Side-chain preferences of a minibinder against an Enterococcus UbiC-associated domain

The starting design is a 94-residue minibinder that has no reliably predicted position on its target, the UbiC transcription regulator-associated domain-containing protein from Enterococcus. All structures and outcomes here come from computed models of the complex, and nothing is measured experimentally.

The target, possibly one domain of the full protein: MYKASLKNILTRKEECTMNLSLIPQVGDTLQLREPNKFLLVHGITHIIENESIEFEIFVEPIDRTYWMNEI

The starting design: SRLRLSARISRSLARRVKRILLDVLEREIGPRNIELIEGEEEEAFAIRFEEMGFVSAFRDGENVIINIVTRRARLIDALRRELERHGIRVRVRR

Each mutant is compared with the parent, meaning the best design so far, and its mutation is carried forward only if it becomes the new parent. All mutations are in the binder.

The first mutant changes phenylalanine 58 to valine in strand 4, where the parent's uncertain placement leaves no contacts to describe. The modelled interface deteriorates. The mutant has no settled pose either, so the loss of hydrophobic bulk is only a possible cause.

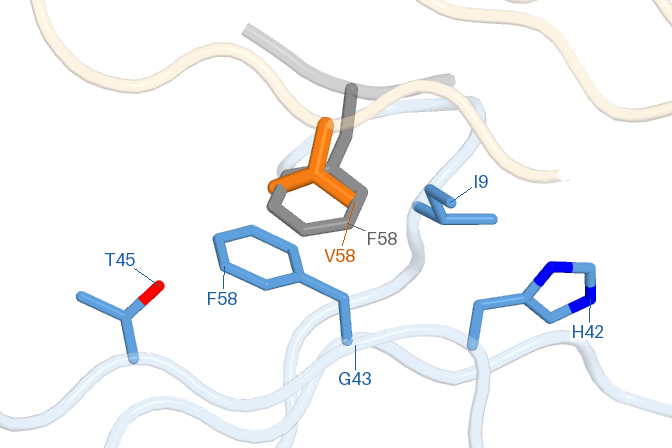
Binder phenylalanine 58 (gray) to valine (orange), with target Ile9, His42, Gly43, Thr45 and Phe58 in blue. Each close-up shows one of several predicted models, with close polar atoms joined by dashes; the text follows the consensus of the predictions, so the two can differ.

At the same position, phenylalanine 58 to leucine is predicted to be harmless, though no gain, and the placement stays uncertain. Leucine may retain enough of phenylalanine's reach where the shorter valine does not.

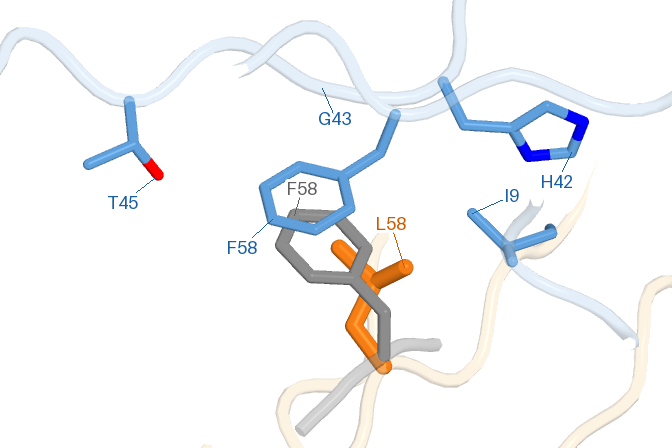
Binder phenylalanine 58 to leucine, with target Ile9, His42, Gly43, Thr45 and Phe58.

Also in strand 4, valine 55 to tyrosine swaps a compact side chain for a large aromatic one. This is predicted to be harmful. Neither version docks convincingly, so contacts cannot say why.

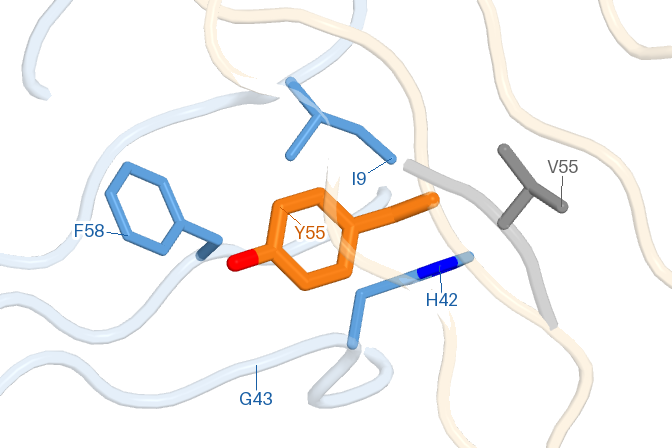
Valine 55 to tyrosine, with the parent overlaid on the mutant's pose beside target Ile9, His42, Gly43 and Phe58.

Methionine 52 to leucine, in the same strand, leaves the modelled interface about level and the pose unresolved. The two hydrophobic side chains are similar in size, which may account for the tolerance.

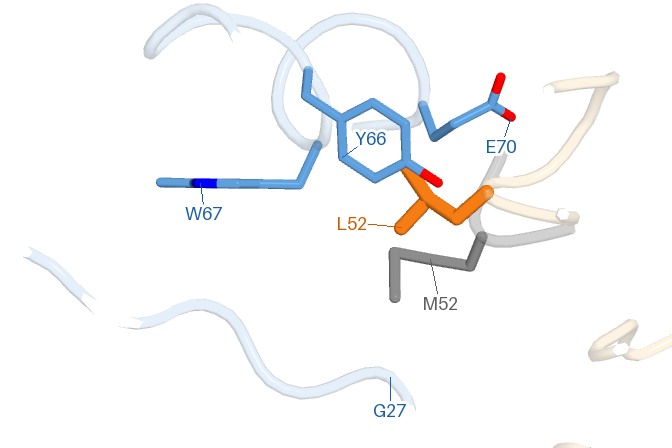
Methionine 52 to leucine, with target Gly27, Tyr66, Trp67 and Glu70.

Glutamate 51 to glycine removes a charged loop side chain whose contacts cannot be assigned. The modelled interface improves, and this mutant becomes the parent. The binder now has a defined pose, with Gly51 grazing target Tyr66. So light a contact suggests that the benefit comes from backbone freedom, or from clearing bulk or charge out of the loop.

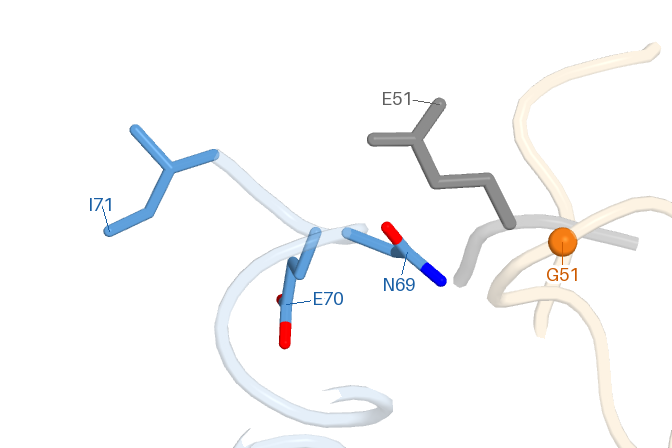
Glutamate 51 to glycine, with target Asn69, Glu70 and Ile71.

Next door, glutamate 50 to lysine reverses the charge of a loop residue with no consistent target contact. The mutation is predicted to be neutral and is not kept. Lys50 brushes target Asn69, Glu70 and Ile71, and binder Met52 settles against that isoleucine, but these additions apparently count for little.

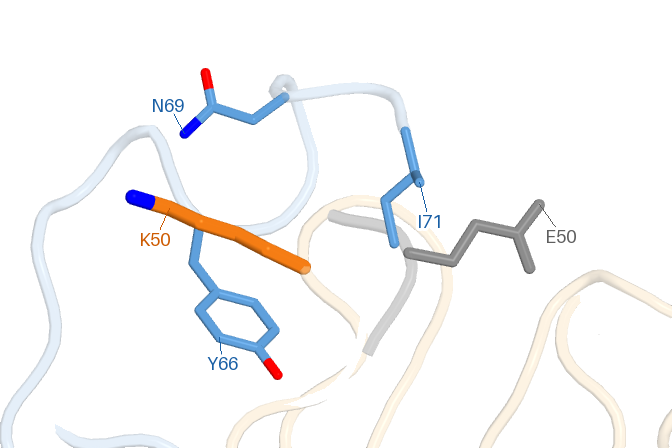
Glutamate 50 to lysine, with the parent overlaid on the mutant's pose beside target Tyr66, Asn69 and Ile71.

Arginine 4 to glycine removes a strand 1 side chain that rests against target Val26. The modelled interface deteriorates sharply, and the binder loses its defined position. Arginine's long aliphatic stem probably helps cover the valine, and glycine may also loosen the strand.

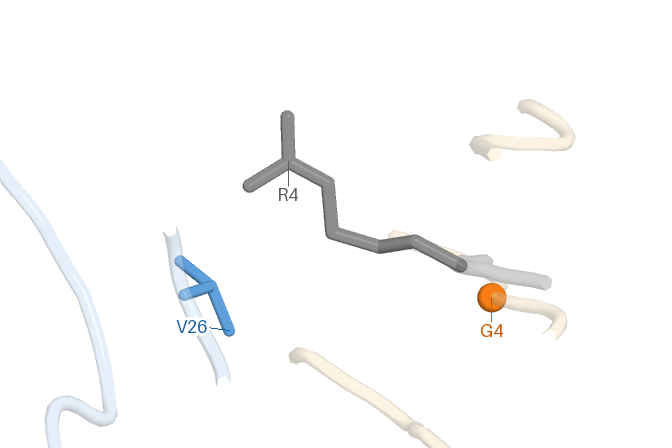
Arginine 4 to glycine, with target Val26.

Arginine 59 to aspartate alters a strand 4 residue that makes a backbone hydrogen bond to target Arg12, with the two positive charges close together. The change is predicted to be harmful. No dependable pose remains, although an acid might have been expected to attract the target arginine.

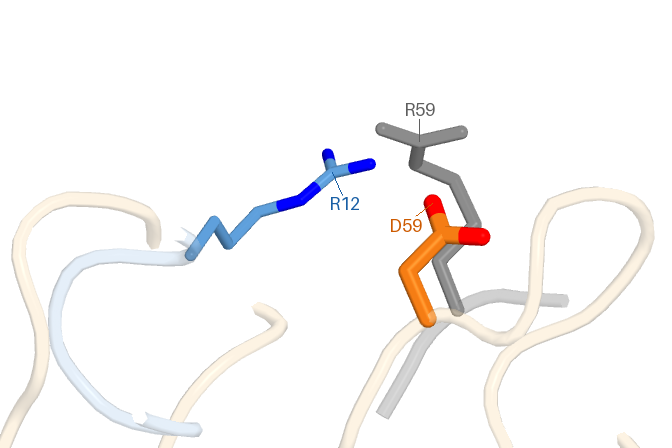
Arginine 59 to aspartate, with target Arg12.

Glycine 51 to isoleucine puts a branched side chain where the loop skims target Tyr66. A large deterioration of the modelled interface follows, and the placement becomes uncertain. Since glutamate and isoleucine both trail glycine, the likely requirement is small size or flexibility, beyond simply being uncharged.

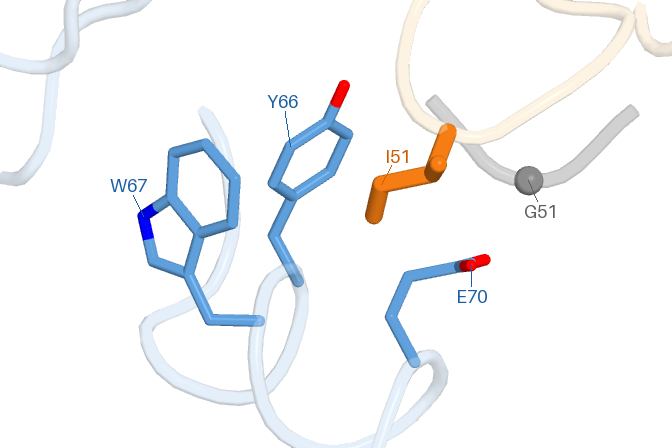
Glycine 51 to isoleucine, with target Tyr66, Trp67 and Glu70.

Arginine 59 to glutamate places a longer acid at the residue whose backbone bonds to target Arg12. It is predicted to be very harmful, again without a clear pose. Both acids fare worse than arginine, so the nearby like charge seems a poor guide here. The contacts do not explain the preference.

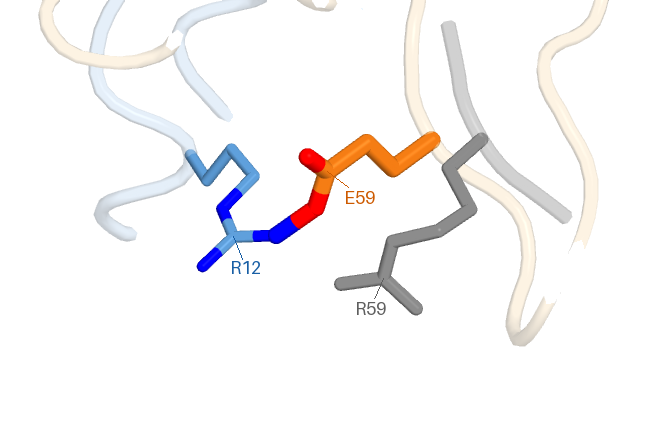
Arginine 59 to glutamate, with target Arg12.

Serine 56 to alanine affects a strand 4 residue that lies against target His42 and hydrogen bonds to both its side chain and its backbone. The modelled interface deteriorates greatly, leaving no trustworthy pose. Alanine lacks only the hydroxyl, so that group's hydrogen bonding probably helps anchor the binder.

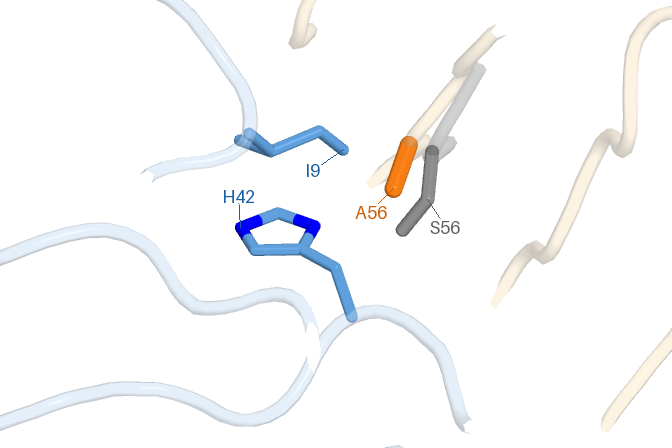
Serine 56 to alanine, with target Ile9 and His42.

Phenylalanine 54 to histidine changes the strand 4 ring nestled among target Val26, Gly27, Leu40 and His42. This is predicted to be strongly harmful, and the binder can no longer be placed with confidence. A smaller, more polar ring presumably suits this largely hydrophobic patch poorly.

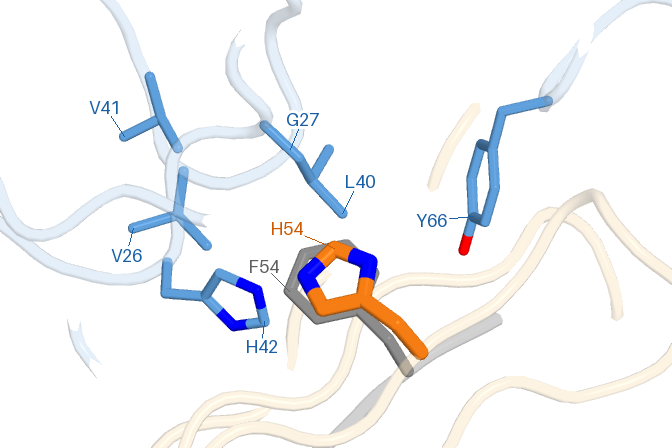
Phenylalanine 54 to histidine, with target Val26, Gly27, Leu40, Val41, His42 and Tyr66.

In strand 3, phenylalanine 49 to leucine trims a residue that makes no lasting contact with the target. It is predicted to be helpful and joins Gly51 in the parent. Leu49 makes no such contact either, but binder Arg71 gains a hydrogen bond to the backbone of target Ile71. The effect looks indirect, perhaps through altered packing within the binder.

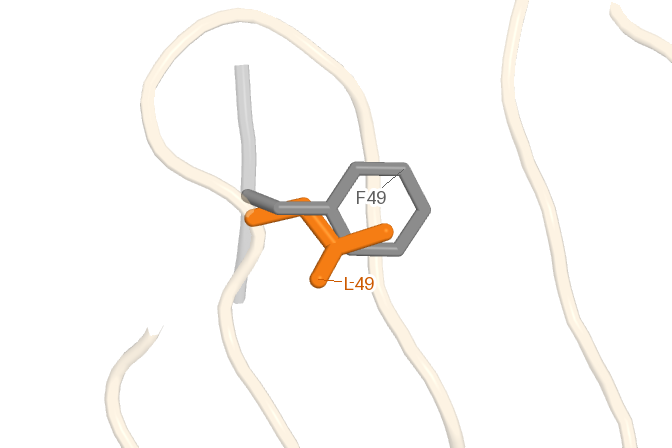
Phenylalanine 49 to leucine, with no target residue near enough to be drawn.

Alanine 46 to isoleucine enlarges a strand 3 residue that only just reaches target Leu10 and His42. The modelled interface improves greatly, making this the new parent. Ile46 fits against target Ile9, Leu10, His42 and Glu60, probably filling space that alanine leaves open, and its branched shape generally suits strands.

Other contacts shift too. Binder Arg4 trades its packing against target Val26 for a hydrogen bond to that residue's backbone, and it now lies along and hydrogen bonds to target Gln25. Binder Ile37 leaves target Leu10, and binder Ser56 loses its bond to the backbone of target His42 while keeping the one to the side chain.

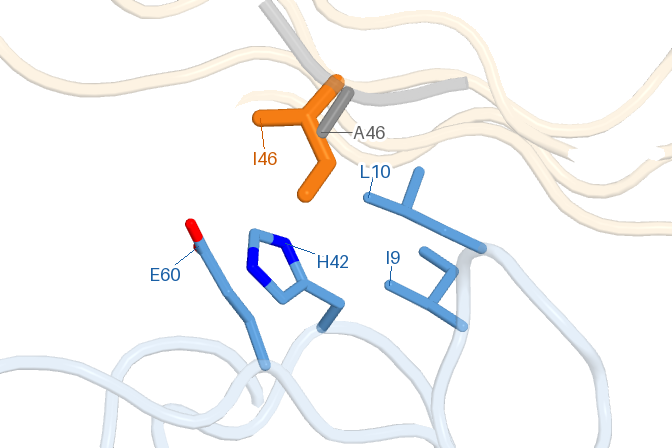
Alanine 46 to isoleucine, with target Ile9, Leu10, His42 and Glu60.

Phenylalanine 45 to tyrosine adds a hydroxyl to a strand 3 ring in light contact with target Ile9 and Leu10. The modelled interface is essentially unchanged, so the parent stays. Tyr45 grazes the same pair, and the hydroxyl appears to add nothing.

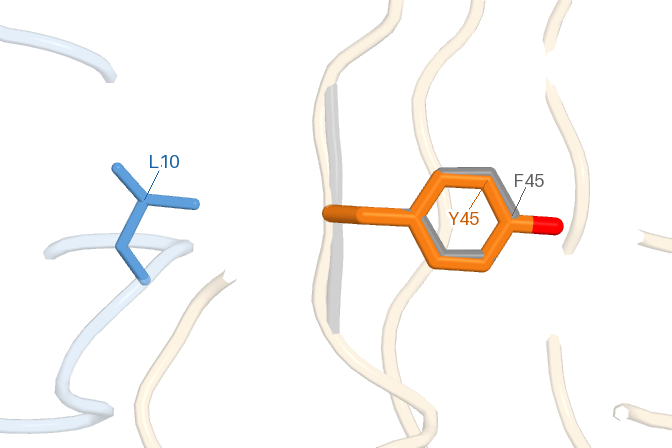
Phenylalanine 45 to tyrosine, with target Leu10.

Phenylalanine 45 to serine takes that lightly touching ring away altogether, and is predicted to be harmful. Ser45 has no consistent target contact. Binder Arg2 moves from target Gly27 to Trp67, while binder Ile37 and Ala44 gain packing against target Leu10 and Ile9, respectively. Binder Arg48 comes off target Tyr66, and binder Gly51 loses its backbone hydrogen bond to target Glu70. Given that tyrosine is tolerated, a ring here may support the binder's shape or seating.

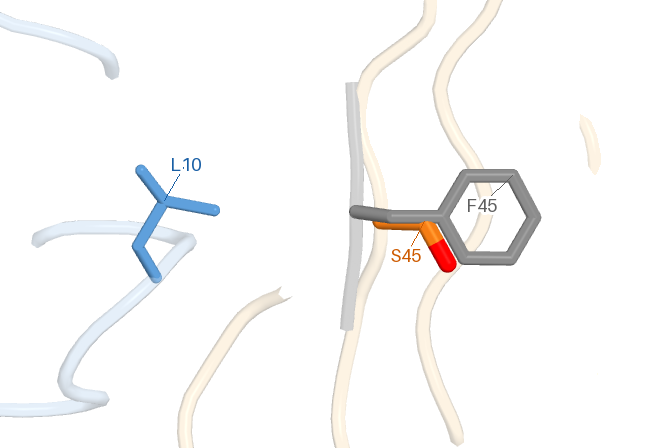
Phenylalanine 45 to serine, with target Leu10.

Asparagine 67 to isoleucine replaces a strand 5 amide that sits against target Val26 and hydrogen bonds to the backbone of target His42. The modelled interface deteriorates. Ile67 keeps the valine contact but cannot make the hydrogen bond, a likely cause of the decline. Binder Arg4 also loses target Gln25 and binder Val69 loses target Val26, although binder Ile37 regains target Leu10.

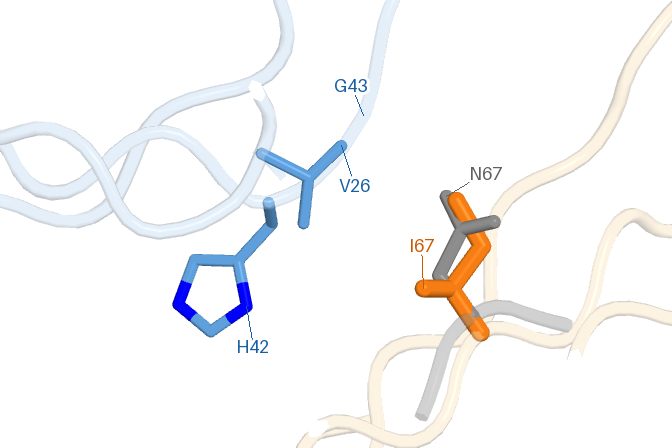
Asparagine 67 to isoleucine, with target Val26, His42 and Gly43.

The best design overall combines glutamate 51 to glycine, phenylalanine 49 to leucine and alanine 46 to isoleucine. Its interface is confidently predicted and ranks far above that of the start.

Its sequence: SRLRLSARISRSLARRVKRILLDVLEREIGPRNIELIEGEEEEAFIIRLEGMGFVSAFRDGENVIINIVTRRARLIDALRRELERHGIRVRVRR

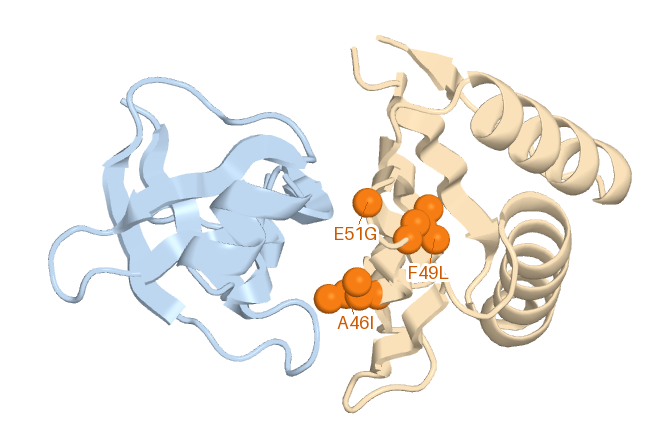
The whole final complex, with the target pale blue, the binder pale orange and the side chains that differ from the start as orange spheres.

For this target, the predictions favor hydrophobic side chains on the binder's strands, gathered around target His42. That means isoleucine at 46 against target Ile9 and Leu10, phenylalanine at 54 against target Val26 and Leu40, and phenylalanine at 58 against target Ile9, Gly43, Thr45 and Phe58. Leucine may also serve at 58, though that comparison rests on uncertain poses.

The models also favor polar partners for target His42, with binder Ser56 bonding to its side chain and binder Asn67 to its backbone. Around these, binder Arg2 and Arg4 engage target Gln25 through Gly27, binder Glu40 pairs backbone to backbone with target Leu10, and binder Arg48 forms a salt bridge with target Glu60.

Elsewhere in the binder, the predictions favor glycine at 51, leucine at 49, an aromatic ring at 45 and arginine at 59. They argue against acids at 59, bulk at 51, tyrosine at 55, histidine at 54, valine at 58, serine at 45 and glycine at 4, and against giving up the hydrogen bonding groups at 56 and 67.